The target was a TRAM domain-containing protein from Halieaceae, and the sequence used may represent just one domain of it. The site was a broad surface made mostly of loops, with contributions from strands and helices, where aromatic side chains lay among many charged ones.

Target sequence: MKPAALHQEFTATVRDLGTDGRGIVEHPTGQVFFVAGVWPGETARFRVTGFKQRFGFARLVELVTPSPDRVPPLCPHHGLGERDCGGCPWQFMRYPAQLIAKEQRVRQALARHALDDRIAPLHGAPQAFAYRNRAQFKTDGRQLGFVAAGSNRLAPITDCPVLTAPNRATLHALIEALPVPAWKPSRKHTWTTLDVDEDVTATEVVPNQRRPFRQGNDAQNNFMREWLAHRLQTLDPSRTVTELFAGSGNFTEVIAARGFQQIFAVEGVEDSVAKLNARGFPATTGLYHNLFIAPECEKLQAATAQASILVLDPPRDGCKHLPALLPKKHRYRDVFYIACDVATFSRDLQALMAVGLTVKELQPLDLFPQTPHVELLCWLTR

Starting minibinder, 64 residues: MTDEEIEELMDRQFNAVMEQELEILKKAGAVLTEEEKKELYEHHRPIFDAFNESNFGKDSYEKI

Predicted structure:
Amino acid sequence: MKPAALHQEFTATVRDLGTDGRGIVEHPTGQVFFVAGVWPGETARFRVTGFKQRFGFARLVELVTPSPDRVPPLCPHHGLGERDCGGCPWQFMRYPAQLIAKEQRVRQALARHALDDRIAPLHGAPQAFAYRNRAQFKTDGRQLGFVAAGSNRLAPITDCPVLTAPNRATLHALIEALPVPAWKPSRKHTWTTLDVDEDVTATEVVPNQRRPFRQGNDAQNNFMREWLAHRLQTLDPSRTVTELFAGSGNFTEVIAARGFQQIFAVEGVEDSVAKLNARGFPATTGLYHNLFIAPECEKLQAATAQASILVLDPPRDGCKHLPALLPKKHRYRDVFYIACDVATFSRDLQALMAVGLTVKELQPLDLFPQTPHVELLCWLTR
Amino acid sequence: MTDEEIEELMDRQFNAVMEQELEILKKAGAVLTEEEKKELYEHHRPIFDAFNESNFGKDSYEKI
Repeated sequence: MKPAALHQEFTATVRDLGTDGRGIVEHPTGQVFFVAGVWPGETARFRVTGFKQRFGFARLVELVTPSPDRVPPLCPHHGLGERDCGGCPWQFMRYPAQLIAKEQRVRQALARHALDDRIAPLHGAPQAFAYRNRAQFKTDGRQLGFVAAGSNRLAPITDCPVLTAPNRATLHALIEALPVPAWKPSRKHTWTTLDVDEDVTATEVVPNQRRPFRQGNDAQNNFMREWLAHRLQTLDPSRTVTELFAGSGNFTEVIAARGFQQIFAVEGVEDSVAKLNARGFPATTGLYHNLFIAPECEKLQAATAQASILVLDPPRDGCKHLPALLPKKHRYRDVFYIACDVATFSRDLQALMAVGLTVKELQPLDLFPQTPHVELLCWLTR
Repeated sequence: MTDEEIEELMDRQFNAVMEQELEILKKAGAVLTEEEKKELYEHHRPIFDAFNESNFGKDSYEKI
């Protein structure tokens, strides 16, 4: 059995998908290799581009047994080359195959919790393209695009089919303005970022200035809001709600529309709390707490001791101090957890179950078609 | 938020993603030494940085 060597070619069958959407294959020596642009069940020839004792990296040389679910990518910038866009790693696969892979990842990651009868079929997006309402383009003042897959290089683009029509129009206007010497990055940075949403025109874009947070797919955000609204409608509005990671109020609006007597909307970014409070939601108090600091969680628990409904939408690192919000005398009977990372969700789920909560429903959904990302909506009760 | 606070949050979010990758590798039979983990993380970090703000909404600084 030949050991792995730089530029060595080997044939293998793709076994799984990594977190960034690359295929995982086993070299004849038993080492695991990451390879872009392949799918589980495909047999192909690969060339080693780097390796260590237990893992390595390879590139696709030739498909031997391709998946029947392969499709030509719609985007002309999709590819495996060092100048090809890395933004849509799964665009070479039919959308139904992407949904199956995402659902399988969720079920496998949560297998230890024995939740198979509580997990709904994954909810696909109504459009697998033309959905992205925000994008952060990269430019050197002469070209504009996204970062290439697996490198720090700019992949120049002329179009982007995942953008909404307004964002595509802004992209085209930005490209037509090139070259723009004012967009040349400083010596400390590889590129300048042009942050675009549907509320800014091409001439209003300020280099390296962040736009306000926005859920990147309006249709799927509406599904999440409706999923939550429908379930909150079944709960007694005299109950008090704690919302964690409220942002500037995307889900706060849904909670307030149900008519609960008291809502605490908690956020760790002071500007977002100010924006949330300025919206004037009925019965709602925006609170500034950094939930990654345990003493802050203890203060919050004391201030929200009467709450019996918990809603949280944490970032990828989840809510690690959730146990501090769940002391023996906590009153939470319903928990709605909106998750973007399955591993930290699984950890946090363990903490919730340890205090007697059980999963009533779990709804996976596809927030970002053409990528490996998955979102989860979970309702726990006791 | 300061630049240091943003960088700390990005480090934490990256580590959460990489814990998933380690579990996938373990399922595939690859249990890594600490040195191998460092090299895996160094390989993946530029990919994470490049897509963090532009591709996944929830990774924006507002949701830290």

The binder had two helices joined by a loop, followed by a C-terminal tail. Each mutant was built on the baseline, meaning the best design up to that point, and compared with it. Nothing here was measured: the structures and the effects on binding were all computed.

F51N, in helix 2, left computed binding about the same. The phenylalanine had only grazed target G86 and G87, and the asparagine was just as loosely placed against target P89, T371 and P372. With so little contact to lose, the ring probably contributed little in this setting, and the starting design remained the baseline.

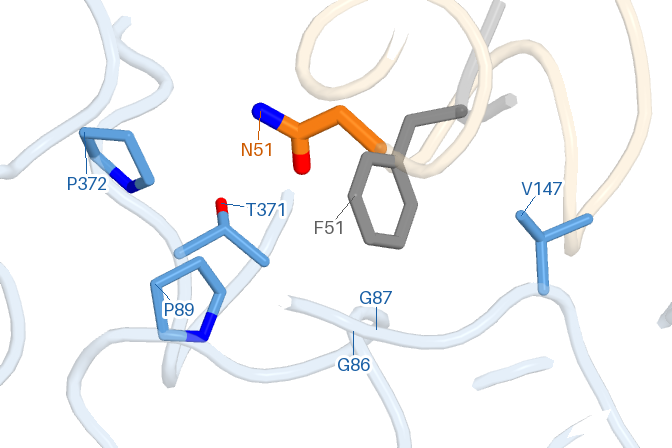
F51N is shown with the old side chain in gray, the new one in orange and target residues, including G87, P89 and P372, in blue. Dashes in these pictures mark polar contacts in a single prediction; the text follows the consensus of the predictions, so the two can differ.

With D59L, in the tail, computed binding hardly moved. The aspartate had formed a salt bridge with target R316, which leucine cannot do. The leucine could not be placed reliably, so the structure offered no explanation, though the outcome suggested that this ion pair was dispensable.

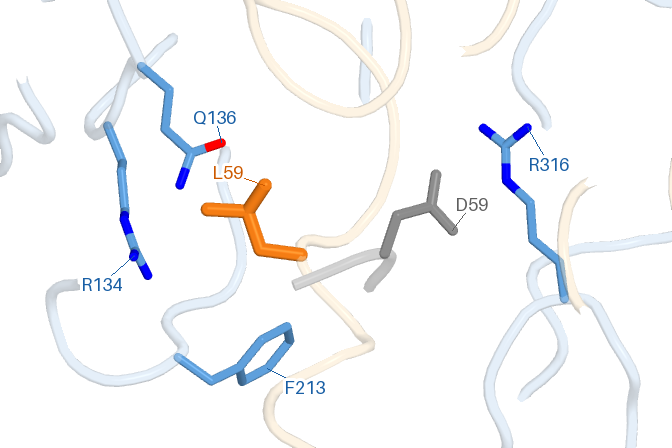
D59L is shown with target R134, Q136, F213 and R316.

Computed binding went down with E39R, in helix 2. The glutamate had lain against target K52 and paired with its charge. The arginine's position was uncertain, but exchanging that attraction for a positive charge near a lysine was a likely cause of the loss.

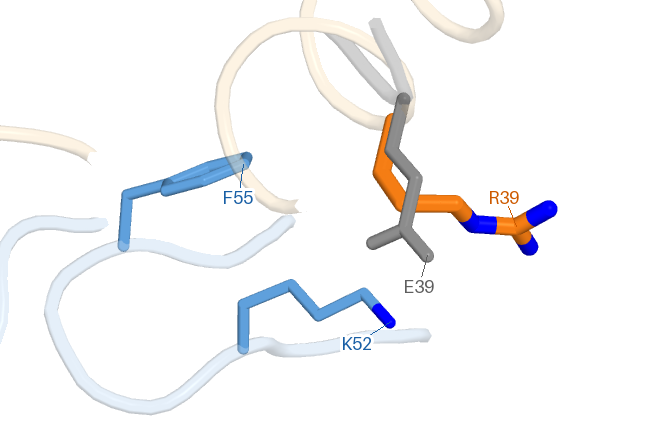
E39R is shown with target K52 and F55.

L25F, in helix 1, lowered computed binding. The leucine had rested on a hydrophobic patch formed by target V32 and F34. No dependable pose emerged for the phenylalanine; since it is also hydrophobic, I suspected that its larger, flatter shape fitted the patch poorly.

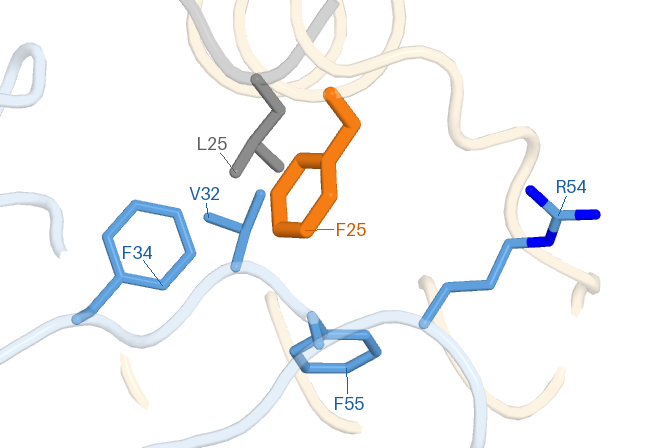
L25F appears alongside target V32, F34, R54 and F55.

The tail mutation Y61M made no real difference to computed binding. Tyrosine had leaned on target R210, whereas methionine only brushed it. Elsewhere, the backbone of binder I64 gained a hydrogen bond to target E267, while binder D59 lost its salt bridge to target R316, changes that may have offset each other.

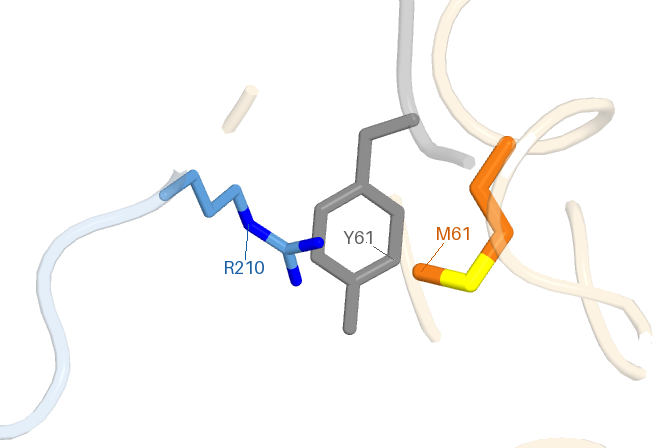
Y61M is shown with target R210.

For A16K, in helix 1, computed binding fell. The alanine had sat against target D317, and the lysine had no well-defined placement. A nearby aspartate might seem a good partner for lysine, but a spot that suits a methyl group may have lacked room for a long, charged chain.

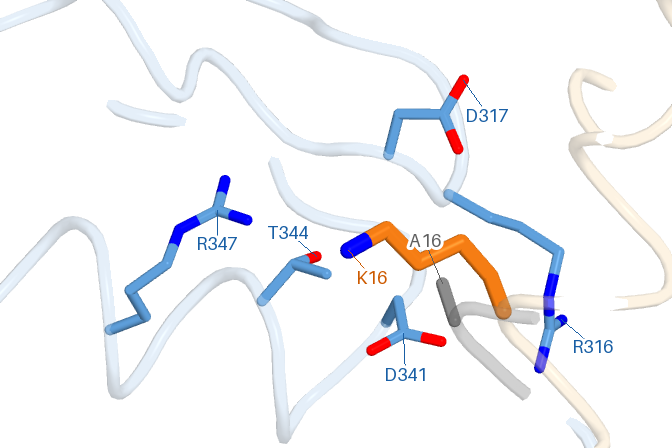
A16K is drawn with target R316, D317, D341, T344 and R347.

I24S, in the binder's first helix, brought computed binding down. The isoleucine had made only glancing contact with target L17, G18, T19 and the target's own I24, and the serine's pose was unresolved. Those contacts did not explain the drop, although serine offers less nonpolar surface and is less favorable in a helix.

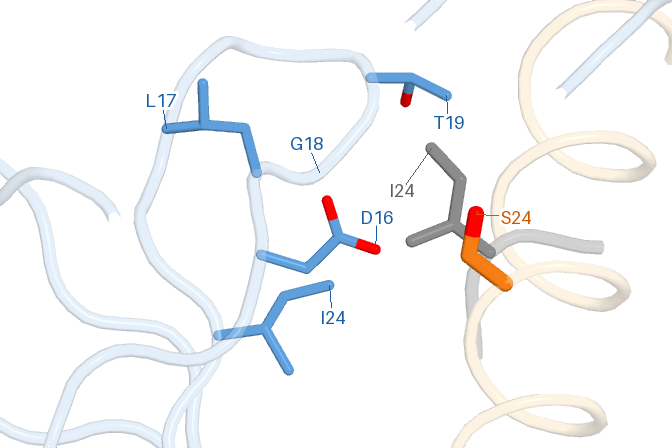
Binder I24S is shown with target D16, L17, G18, T19 and I24.

Computed binding held level with K63M, in the tail. The lysine had contacted target F213, hydrogen-bonded to the backbone of target F245 and formed a salt bridge with target D313. Methionine found no consistent partner. New interactions elsewhere, including a salt bridge from binder D3 to target K188, may have compensated.

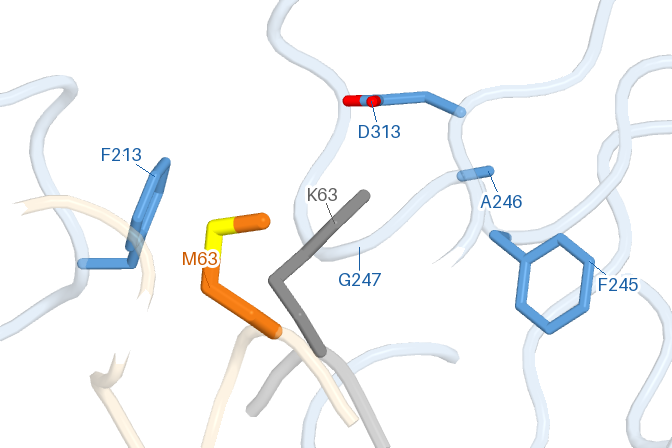
K63M appears with target F213, F245 and D313.

With I47Y, in helix 2, computed binding went up by a large margin. Isoleucine had touched target D20 and G150; tyrosine kept the G150 contact and lay against target R22 and A149 in place of D20. An aromatic ring suits both the flat end of an arginine and a loop of small residues, which plausibly explained the gain. Binder P46 and A50 also gained contacts with that loop, and binder Q13 gained a hydrogen bond to target R316, although some contacts around the start of the tail were lost. This mutant became the baseline.

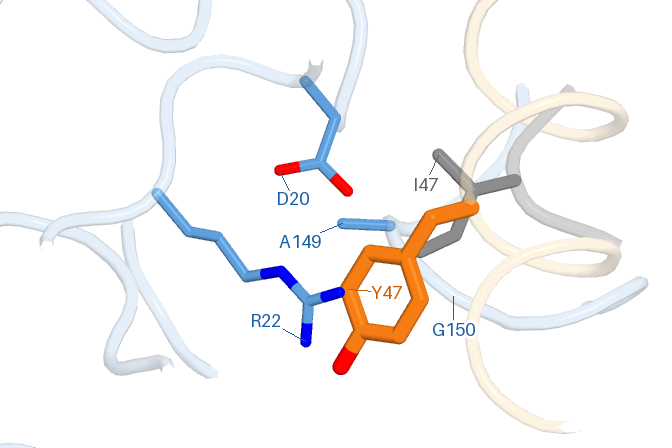
I47Y is shown with target D20, R22, A149 and G150.

L9A, in helix 1, raised computed binding. Leucine had scarcely engaged target D317, yet the smaller alanine sat against it. Binder Q13 gained a hydrogen bond to target D341, and binder E21 no longer lay near the like charge of target D20, although binder R12 came close to the positive target K320. Removing bulk may have let the helix settle more favorably. The baseline now carried L9A/I47Y.

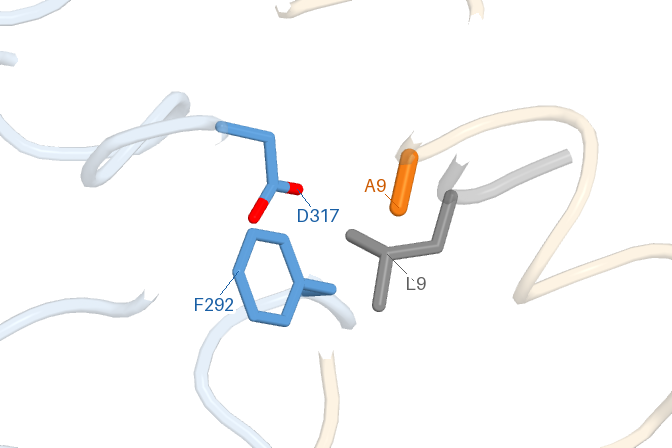
L9A is shown with target F292 and D317.

A28F, in helix 1, left computed binding essentially unchanged. Alanine had just reached target V32, while phenylalanine spread across target R15, D16, I24, E26 and V32. The broader contact brought no evident benefit, perhaps because much of that surface was charged, and the mutation was not kept.

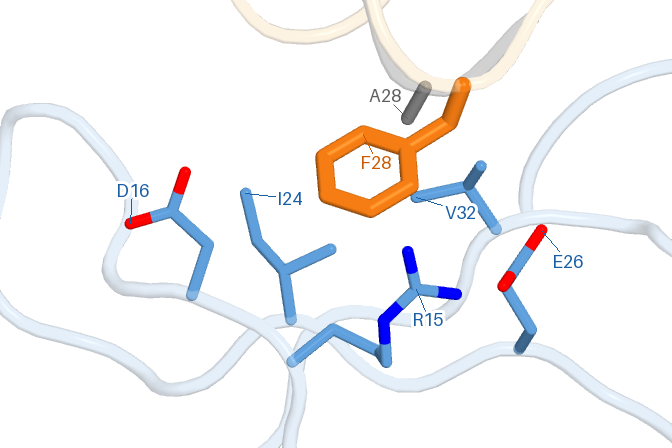
A28F is drawn with target R15, D16, I24, E26 and V32.

Computed binding stayed about where it was with E5L, early in helix 1. The glutamate had skimmed target N290, and the leucine made no lasting contact with the target. This position seemed too peripheral for either charge or hydrophobicity to matter much.

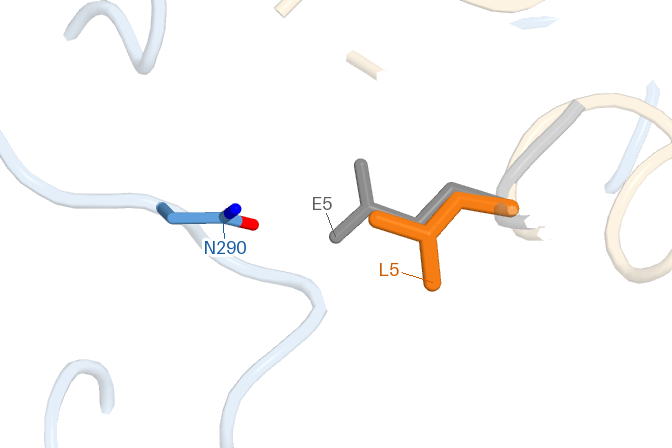
E5L is shown with target N290.

S54N, late in helix 2, had little effect on computed binding. Both residues contacted target F146, hydrogen-bonded to the backbone of target V147 and used their own backbone to bond to target R132. Asparagine also reached target G87, but binder N55 lost its contact there, so the change looked like an even trade.

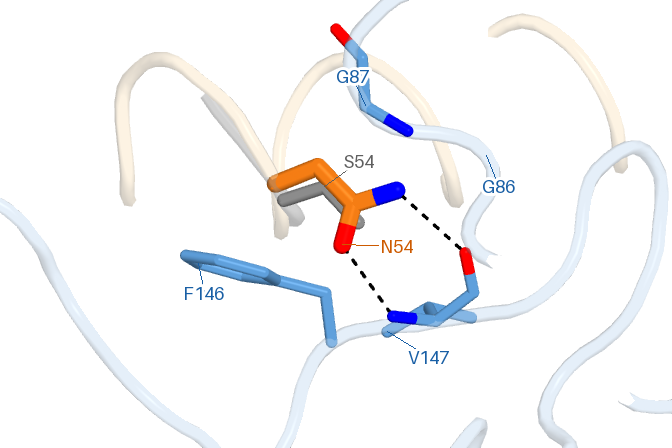
S54N appears with target G86, G87, F146 and V147.

With Q20V, in helix 1, computed binding was similar to that of the baseline. Glutamine had hydrogen-bonded to target R105 and the backbone of target A109. Valine gave up those bonds but stayed against target A109 and A343 and added target T19, suggesting that nonpolar contact could stand in for the polar interactions.

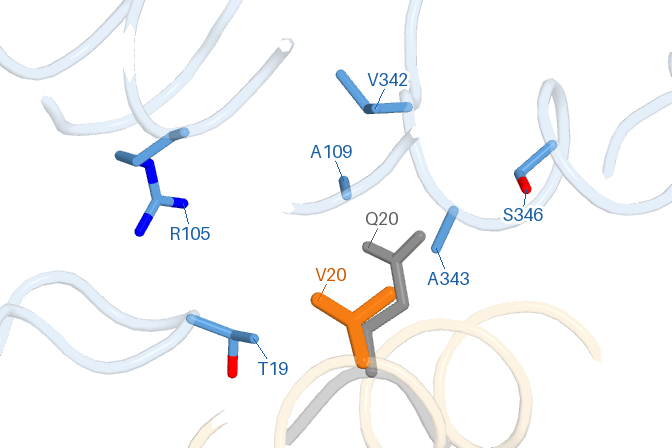
Q20V is shown with target T19, R105, A109 and A343.

D59E, in the tail, did not appreciably shift computed binding. In this baseline the aspartate paired with target R210. The longer glutamate paired with target R134 instead and touched target F213, while approaching the like charge of target D195. Together with D59L, this suggested that no particular salt bridge was needed here.

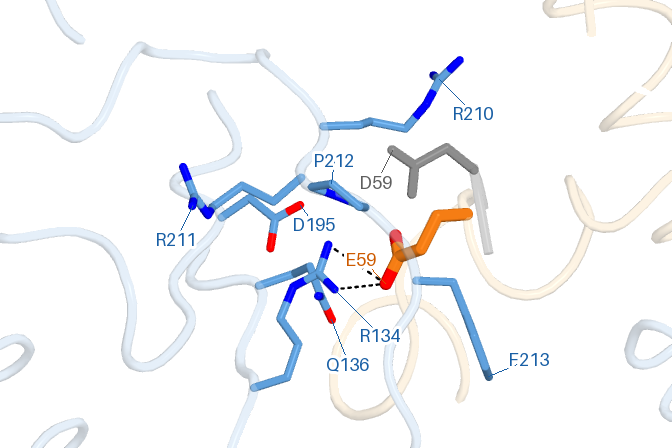
D59E is drawn with target R134, D195, R210 and F213.

E53I, in helix 2, kept computed binding roughly level. Isoleucine retained the glutamate's contacts with target K138, V147 and W191 but could not form its salt bridge to K138. Covering that partly hydrophobic surface may have mattered more than the charge, and the baseline stood.

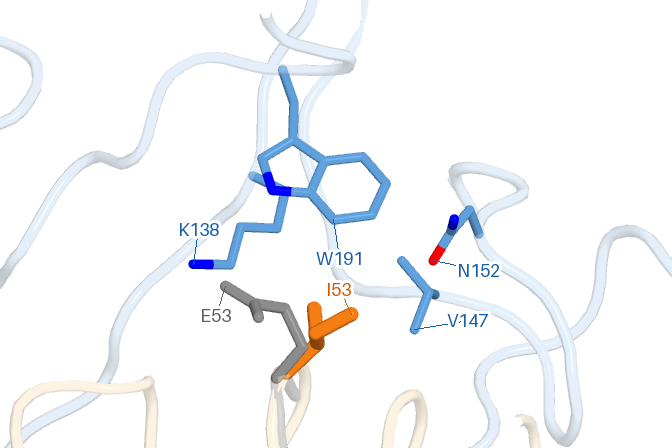
E53I is shown with target K138, V147, N152 and W191.

The best design overall was L9A/I47Y, whose computed binding was far above that of the start.

Final sequence: MTDEEIEEAMDRQFNAVMEQELEILKKAGAVLTEEEKKELYEHHRPYFDAFNESNFGKDSYEKI

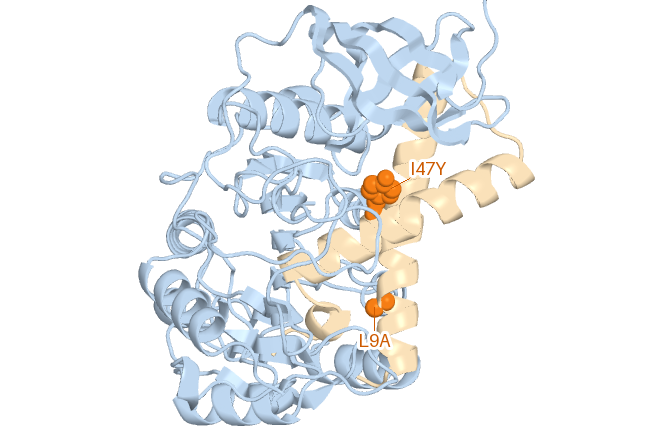
The final complex is shown with the target in pale blue, the binder in pale orange and the side chains of L9A/I47Y as orange spheres.

Taken together, the predictions favored a binder whose interface was carried by its two helices. The strongest preference was for tyrosine over isoleucine at binder position 47, against target R22, A149 and G150. Near target D317 they favored small side chains, with alanine at binder positions 9 and 16. They also favored keeping the aliphatic binder residues I24 and L25, the latter on target V32 and F34, and the acidic binder E39 opposite target K52. The final model included hydrogen bonds from binder Q13 to target R316 and D341, from binder E21 to target T19, and from binder H43 and H44 to target R22, though no mutant tested those positions.

The changes to avoid, by these predictions, were a charge reversal at binder position 39, lysine at 16, serine at 24 and phenylalanine at 25. The substitutions tried at binder positions 5, 20, 28, 53 and 54 and in the tail were tolerated without benefit. So was F51N, but only the starting design was used to test it, and in the final model the ring sat more firmly on target P89, T371 and P372. Extra contacts or a different salt bridge were not enough to raise computed binding, which appeared to depend more on matching side-chain size and chemistry to particular patches of the target.